Side-chain swaps in an antibody Fv against a DUF4160 protein

The target is a DUF4160 domain-containing protein from Hyphomicrobiales.

Target sequence: MPTIFEWKGWKFLFFSLDRGEPPHVHVRKDRKELKLWLDPVRVAYNRRVPDHEVNAIVDVVNEHQKEFVDAWNRYFG

Starting Fv, with its heavy chain (HC) and light chain (LC) each numbered sequentially: VH: QVQLVQSGAEVKKPGSSVKVSCKASGYNFDYSLFSWVRQAPGQGLEWIGGIWAGSDVTNYNAKFQGRVTITVDKSTTTAYMELSSLRSEDTAVYFCARIDIGTPGKPFDVWGQGTTVTVSS VL: DIQMTQSPSSLSASVGDRVTITCKASQSVDYELAWYQQKPGKAPKFLIYAADELGSGVPDRFSGSGSGTDFTLTISSLQPEDFATYFCQQSDDLPLTFGQGTKLEIK

Predicted structure:
């Protein structure tokens, strides 16, 4: 629901029902979606995201990992 | 494969409470959200609330906040819903349903058979 | 709360017909939309998730489309076992909400 970050047209967001799961982020563009756990960063699932875009998104999430975990804790904490 | 088996039908008086159980069999209990959804006779579906089995975190529909308690017992892989201060309009079939955290879009992909709760004086 | 409104409330159709059911959300739910089939006396059965993804074991005559506020469930060639009530459901925000249902009857 809330978008916590944007990068090259990709939206990084949390859903209200995510409260209670381990920290993660949904990364969406059009009909493409990647769910990434944040501790450690790894792919939970991939919907229609090509490998080269997955790799780029994982790099972005690794670079901002602490920021996203802090956002998770602020939003659900 | 996951199955959800619910406790049997209940007849209750107004003002009382009911506790419905939902036994999950299979694997993935800790990676599931167990929700309760009810359906009054001839009516649609209404989400009551749910619980993440791994964290015990609950989410309730505000309509039921204060009257409902949803719990899990990990040792028996059973979810429970207790609804108190029952009224005649609480007469419905109560379903438990499951979301797997690994499934995109969070659909209710497994449903219990339903438990009929009748509230009458 | 996000209201989900289905159209039509009921329809009659024959085996072999193409059937379209619509679902409208009171605000954008992106593609956080599922479809369920329910027969009398039974629990709902999961059909479609994420607006257009077919559930495991669901016949390919079922399809979903849409995003935002407007969604469609299509049955391309109606079979006798498809006569049921169909519900849409949004999972974008709490509380989770269902459409009022569309009853599909045999003509």

Every structure and outcome here is a computed prediction, and none comes from an experiment.

1. LC E32 lies against target F15 and forms a salt bridge with target R28, but sits near the like charge of target E33. True or false: LC E32->Q is predicted to outperform the starting design in binding the target. Prediction: False, the two roughly tie, and the starting design stays. Glutamine keeps the F15 contact, while LC D30 and LC D92 gain packing on target R28 and M1, respectively. Removing the charge ends both an attraction and a repulsion, which may cancel.

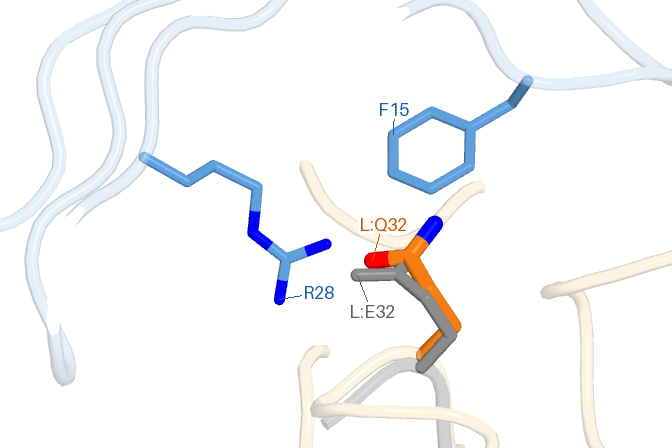
LC E32->Q beside target F15 and R28, with the old side chain gray, the new one orange and target residues blue. Dashes in these pictures mark polar contacts in a single prediction; the text goes by what most predictions agree on, which may be fewer bonds.

2. HC G102, in CDR-H3, only grazes target Y45, and LC L94, in CDR-L3, rests on target S16 and L17. Is HC G102->L + LC L94->P a gain-of-affinity pair? Prediction: Yes, modelled affinity improves, and this becomes the best design so far. The new leucine reaches target A44, the proline keeps both old contacts, and the LC G66 backbone gains a hydrogen bond to target R31. Added nonpolar contact or a stiffer loop could be responsible, but neither swap is tested alone.

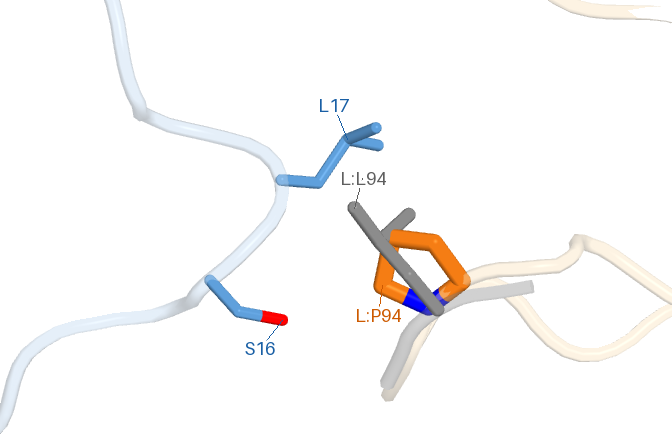
LC L94->P beside target S16 and L17.

3. HC K106, in CDR-H3, packs against target L17 and pairs with the charge of target D18. Would dropping HC K106->S from the panel mean missing a better binder? Prediction: No, computed binding declines, so lysine stays. Serine makes no lasting target contact, although HC L33 now meets L17. A short, neutral side chain probably cannot supply the reach and charge this site favors.

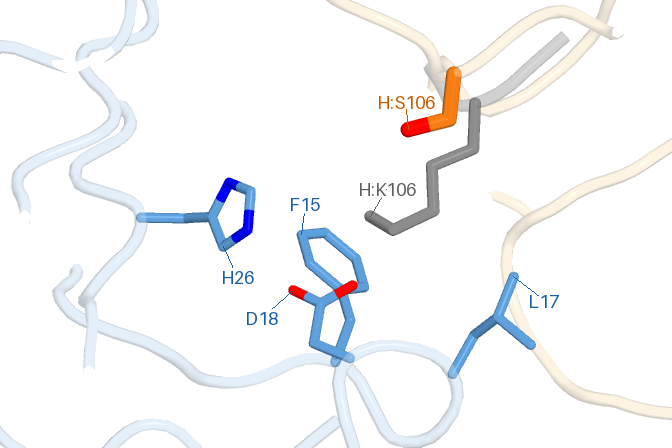
HC K106->S with target F15, L17, D18 and H26.

4. HC L102 rests on target A44. True or false: HC L102->D strengthens predicted binding. Prediction: False, it weakens it, and leucine stays. Aspartate only brushes target W37, A44 and Y45, and the LC A50 backbone loses a hydrogen bond to target R47. This largely nonpolar patch likely offers a carboxylate little in return for shedding water.

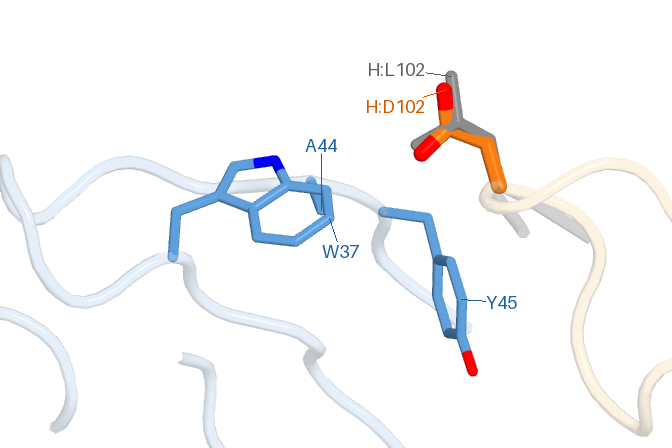
HC L102->D with target W37, A44 and Y45.

5. LC S91, in CDR-L3, makes only glancing contact with target L17. What does LC S91->T do to binding? Prediction: It leaves modelled binding about the same and is not adopted. Threonine is just as marginal a neighbor of L17, so its extra methyl group seems to add little, even though HC L33 gains packing there.

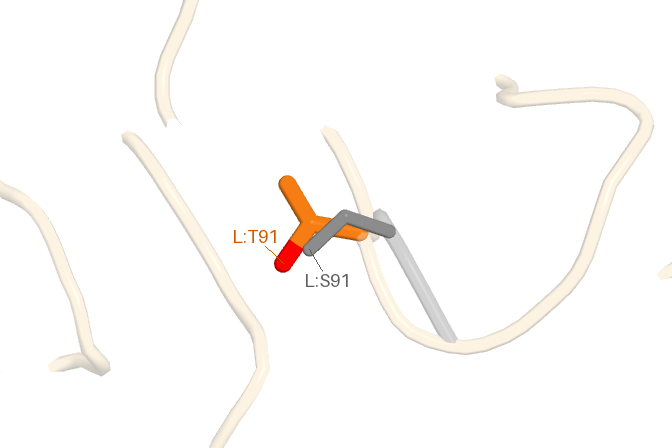
LC S91->T, with no target residue near enough to be drawn.

6. HC L102 contacts target A44, HC K106 engages target L17 and D18, and LC S91 skims L17. True or false: HC L102->I + HC K106->R + LC S91->T is expected to bind better than the best design so far. Prediction: False, they roughly tie, and none of the swaps is kept. Isoleucine only grazes target A44 and Y45, and threonine has no stable contact. Arginine loses the D18 salt bridge and nears the positive target R28, but packs against target F15 and L17. That packing, with a new backbone hydrogen bond from LC A50 to target R31, may offset the losses.

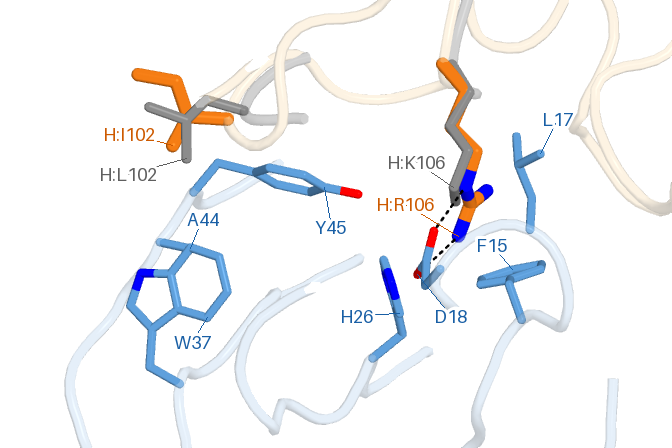
HC K106->R + HC L102->I among target residues including F15, L17, D18, A44 and Y45.

7. HC P104 lies on target Y45. LC Y31, in CDR-L1, packs against target R28, R31 and R47 and hydrogen-bonds to R28. Does HC P104->A + LC Y31->W bring a gain in affinity? Prediction: No, computed affinity is essentially unchanged, and the mutant is set aside. Alanine still meets Y45, and tryptophan covers all three arginines without the hydrogen bond. LC G66 also loses its bond to R31. An aromatic face against these arginines may matter more than either bond.

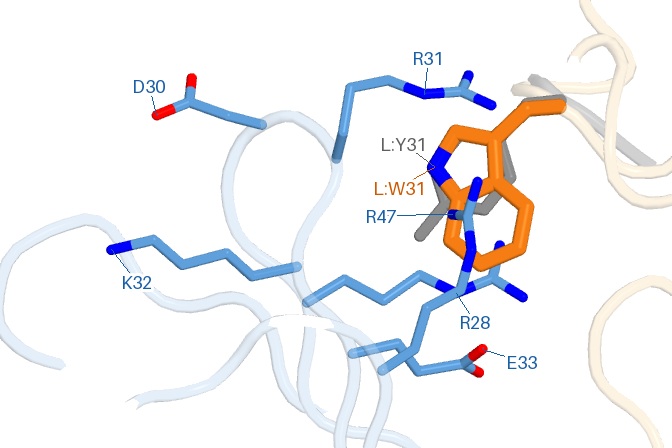
LC Y31->W among target residues including R28, R31 and R47.

8. HC P104 touches target Y45, while LC E32 contacts target F15 and pairs with target R28. Would leaving out HC P104->Y + LC E32->Y mean missing a better binder? Prediction: No, it is expected to bind about the same, so it is left out. HC Y104 spans target Y45 and R47, and LC Y32 keeps F15 while trading the salt bridge for a hydrogen bond to target E33. LC Y31 shifts from R28 to E33, and HC K106 from target L17 to F15. The rings appear mostly to redistribute contacts.

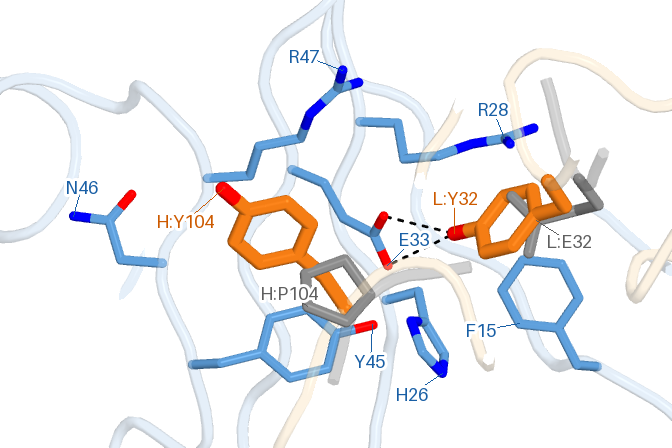
LC E32->Y + HC P104->Y among target residues including F15, R28, E33, Y45 and R47.

9. HC L33 grazes target L17, HC S55 packs against target G20 and hydrogen-bonds to its backbone, and HC L102 meets target A44. True or false: HC L33->F + HC S55->R + HC L102->F strengthens binding. Prediction: False, modelled binding hardly changes, and the best design so far stands. HC F33 packs against L17, HC R55 bonds to the backbone of target E21, and HC F102 covers target W37 and A44. Lost packing between HC K106 and L17, and at G20, may balance what the rings add.

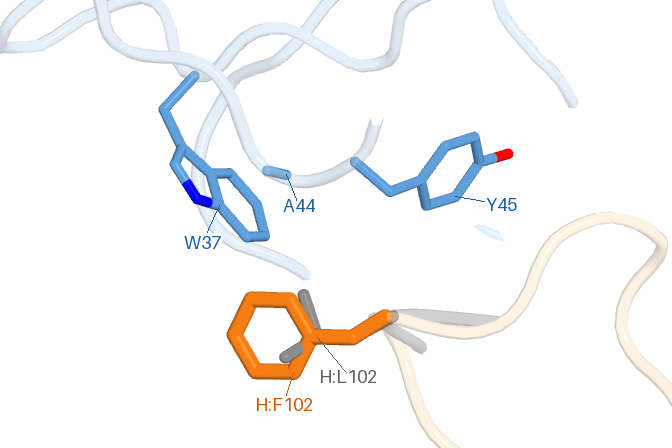
HC L102->F with target W37, A44 and Y45.

10. HC V57, in CDR-H2, lies against target R19 and G20. How does HC V57->L affect binding? Prediction: Computed binding stays about level, and valine remains. Leucine touches the same two residues. Elsewhere, HC L33 and HC W52 gain packing on target L17, while LC Y31 loses it on target R47. Either aliphatic side chain seems adequate here.

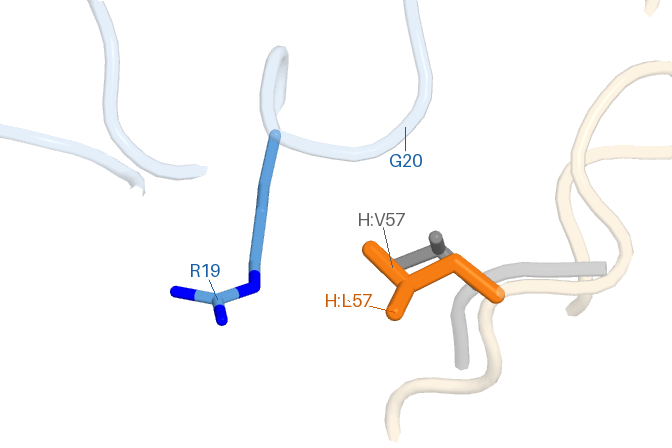
HC V57->L beside target R19 and G20.

11. HC D56, also in CDR-H2, has no persistent contact with the target. True or false: HC D56->G is predicted to bind better than the best design so far. Prediction: False, the two are about equal, and aspartate stays. Glycine makes no steady contact either, which suggests that this side chain contributes little to the interface.

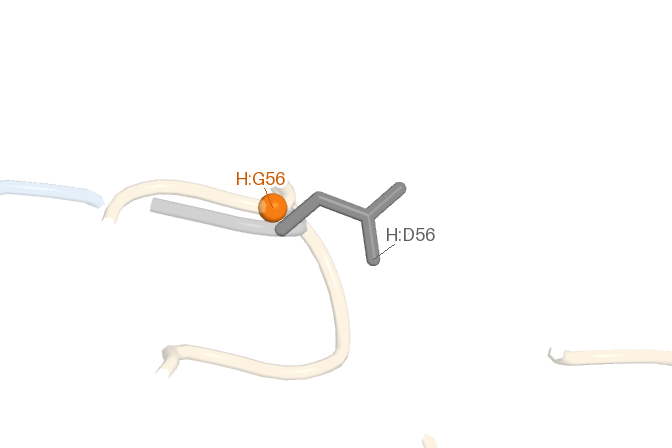
HC D56->G, with no target residue close enough to appear.

12. HC K106 rests on target L17 and forms a salt bridge with target D18. Is HC K106->T a gain-of-affinity swap? Prediction: No, it reduces modelled affinity, so lysine is retained. Threonine holds neither contact, and HC L102 loses its packing on target A44. As with serine, a small polar group seems a poor substitute for a long, positive one.

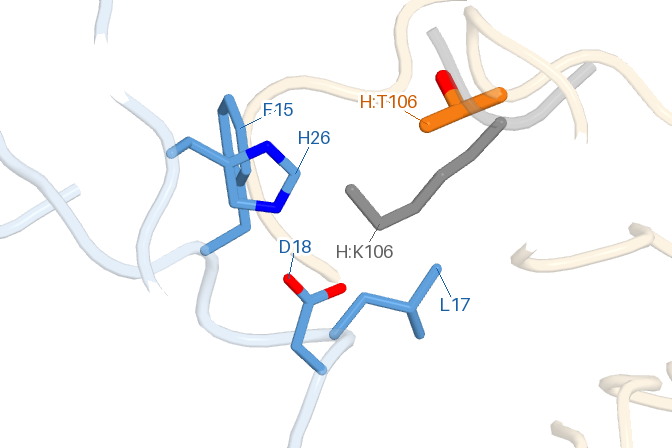
HC K106->T with target F15, L17, D18 and H26.

13. LC D30, in CDR-L1, touches target M1 and forms a salt bridge with target R28. Would discarding LC D30->Y mean missing a better binder? Prediction: No, expected binding is about the same, and the swap is not kept. Tyrosine retains M1 and gives up the salt bridge. That bridge appears dispensable, perhaps because LC E32 also pairs with R28.

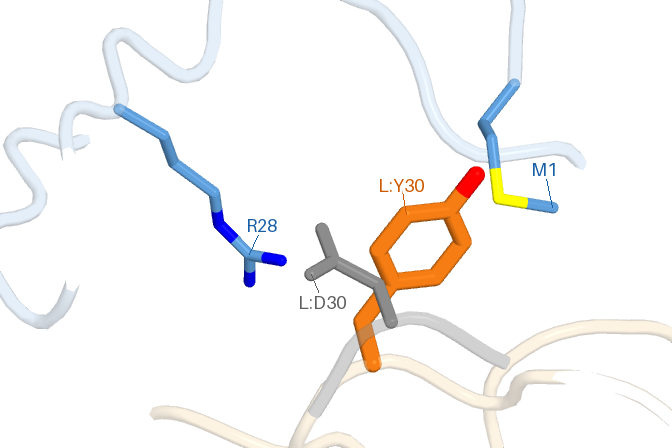
LC D30->Y beside target M1 and R28.

14. HC P104 sits on target Y45, and LC D30 engages target M1 and R28. True or false: HC P104->D + LC D30->I strengthens binding. Prediction: False, computed binding gets weaker, and neither swap is kept. HC D104 packs against target Y45 and R47 but brings its negative charge near target E33. LC I30 keeps only M1. Since mutant 13 tolerates losing the same salt bridge, repulsion from E33 is the likelier cause, though the two swaps are not separated.

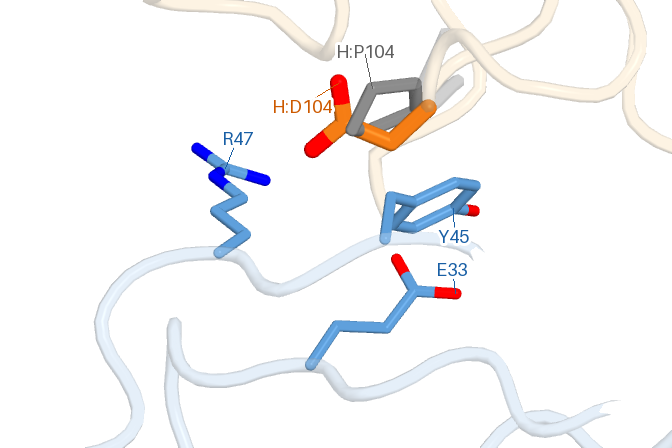
HC P104->D with target E33, Y45 and R47.

15. HC P104 contacts target Y45, and HC K106 contacts target L17 and D18. LC E53, in CDR-L2, forms salt bridges with target R47 and R48. What does HC P104->S + HC K106->E + LC E53->I do to binding? Prediction: It severely impairs modelled binding, and the mutant is discarded. Serine scarcely reaches Y45, glutamate finds no stable partner, and isoleucine lies against both arginines without pairing with their charges. Several other contacts go, including the HC I101 backbone bond to target K35. Losing complementary charges at two sites plausibly explains the large drop, but each swap's share is unknown.

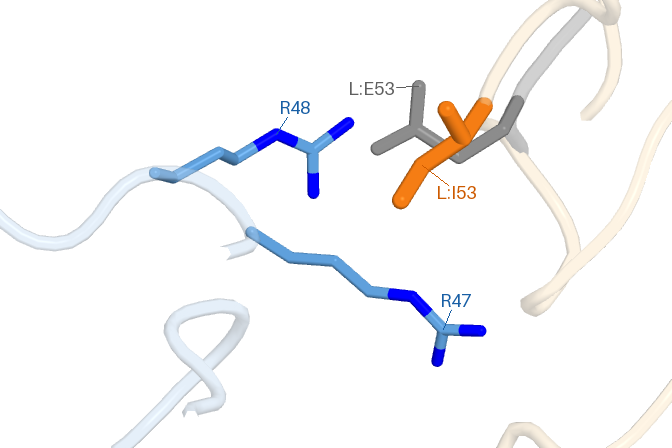
LC E53->I beside target R47 and R48.

16. HC S55 hydrogen-bonds to the backbone of target G20, LC E53 pairs with target R47 and R48, and LC S91 brushes target L17. True or false: HC S55->A + LC E53->T + LC S91->R would outperform the best design so far. Prediction: False, its expected binding is far weaker, and nothing is carried forward. Alanine loses the G20 bond, and threonine replaces two salt bridges with a hydrogen bond to R47. Arginine pairs with target D18, but HC K106 comes off L17 and HC L102 off target A44. Lost polar contacts and crowding by arginine may both contribute.

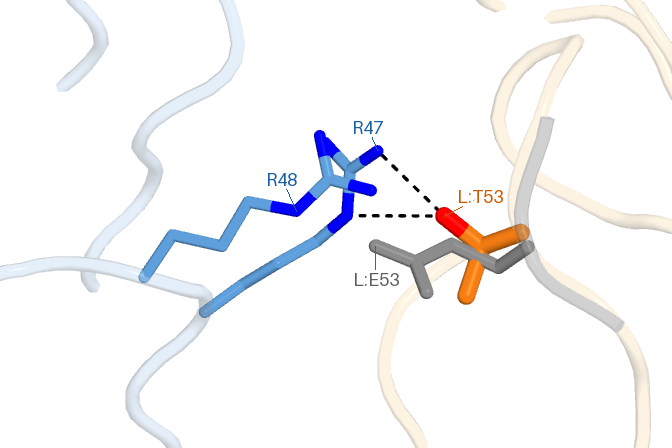
LC E53->T beside target R47 and R48.

17. HC I101, in CDR-H3, packs against target E21 and W37, and its backbone hydrogen-bonds to target K35. Is HC I101->P a gain-of-affinity swap? Prediction: Yes, computed affinity improves, making this the best design so far. Proline keeps the backbone bond but loses the side-chain packing, while HC L33 gains contact with target L17. The contacts alone do not clearly explain the gain. Proline may hold the loop in a shape suited to binding.

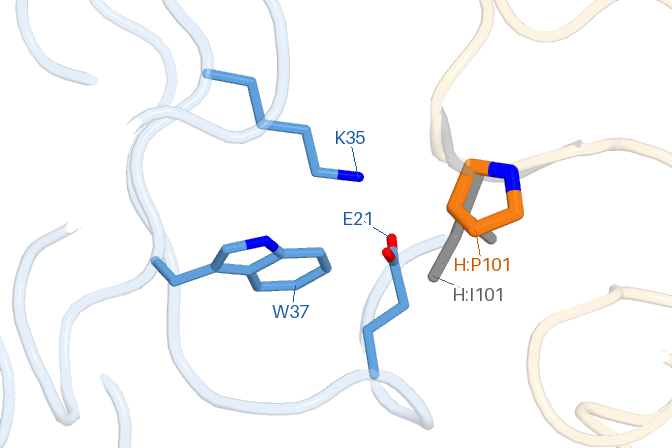
HC I101->P with target E21, K35 and W37.

18. In CDR-H1, HC Y31 has no stable target contact and HC L33 now rests on target L17. LC D30 touches target M1 and pairs with target R28. Would dropping HC Y31->S + HC L33->Y + LC D30->L mean missing a better binder? Prediction: Yes, it is expected to bind better, and all three swaps are kept. HC S31 stays out of contact, HC Y33 packs against L17, and LC L30 exchanges the salt bridge for packing on target F15 as well as M1. HC K106 gains a salt bridge to target E21 while nearing target K35, and LC P94 and LC L96 leave L17. Broader nonpolar contact and the new charge pair may help, but no single swap can be credited.

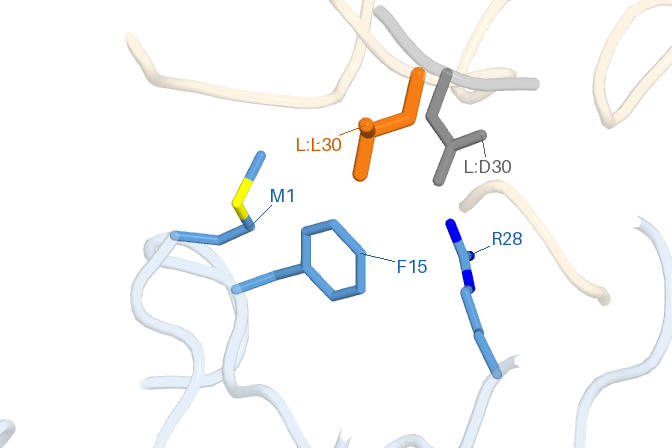
LC D30->L with target M1, F15 and R28.

Mutant 18 is the best design overall, with a confidently modelled interface and far better predicted binding than the start. It carries HC Y31->S + HC L33->Y + HC I101->P + HC G102->L + LC D30->L + LC L94->P.

Final sequence: VH: QVQLVQSGAEVKKPGSSVKVSCKASGYNFDSSYFSWVRQAPGQGLEWIGGIWAGSDVTNYNAKFQGRVTITVDKSTTTAYMELSSLRSEDTAVYFCARIDPLTPGKPFDVWGQGTTVTVSS VL: DIQMTQSPSSLSASVGDRVTITCKASQSVLYELAWYQQKPGKAPKFLIYAADELGSGVPDRFSGSGSGTDFTLTISSLQPEDFATYFCQQSDDPPLTFGQGTKLEIK

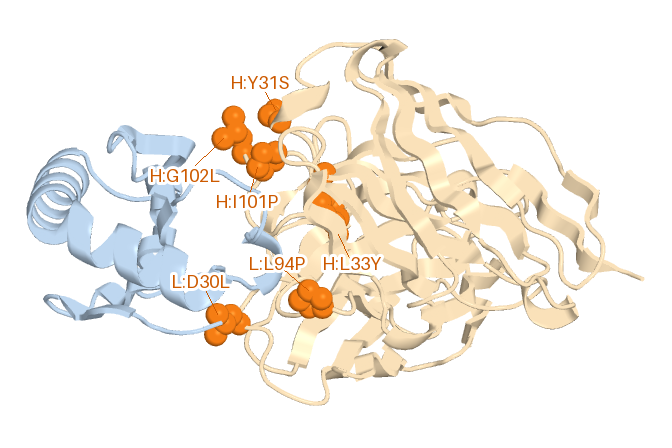
The whole final complex, with the target pale blue, the binder pale orange and side chains that differ from the start as orange spheres.

The predictions favor a binder that matches two oppositely charged regions of this target. Near target L17, D18 and E21, they favor a long, positive side chain at HC 106: lysine, with arginine tolerated in one combination. Facing target R31, R47 and R48, the best design keeps acids at LC 52 and LC 53 and an aromatic ring at LC 31. HC W52 and HC S55 hold the target backbone between L17 and G20, although HC W52, like LC D52, is never varied.

Around these contacts, the predictions favor proline at HC 101 and a nonpolar side chain at HC 102 against target A44. Tyrosine at HC 33, leucine at LC 30 and proline at LC 94 have support only as parts of combinations. The clearest things to avoid are short polar residues at HC 106 and aspartate at HC 102. Combined swaps also argue against acids at HC 104 or HC 106, and against removing the charge of LC E53, a change shared by both of the largest predicted losses.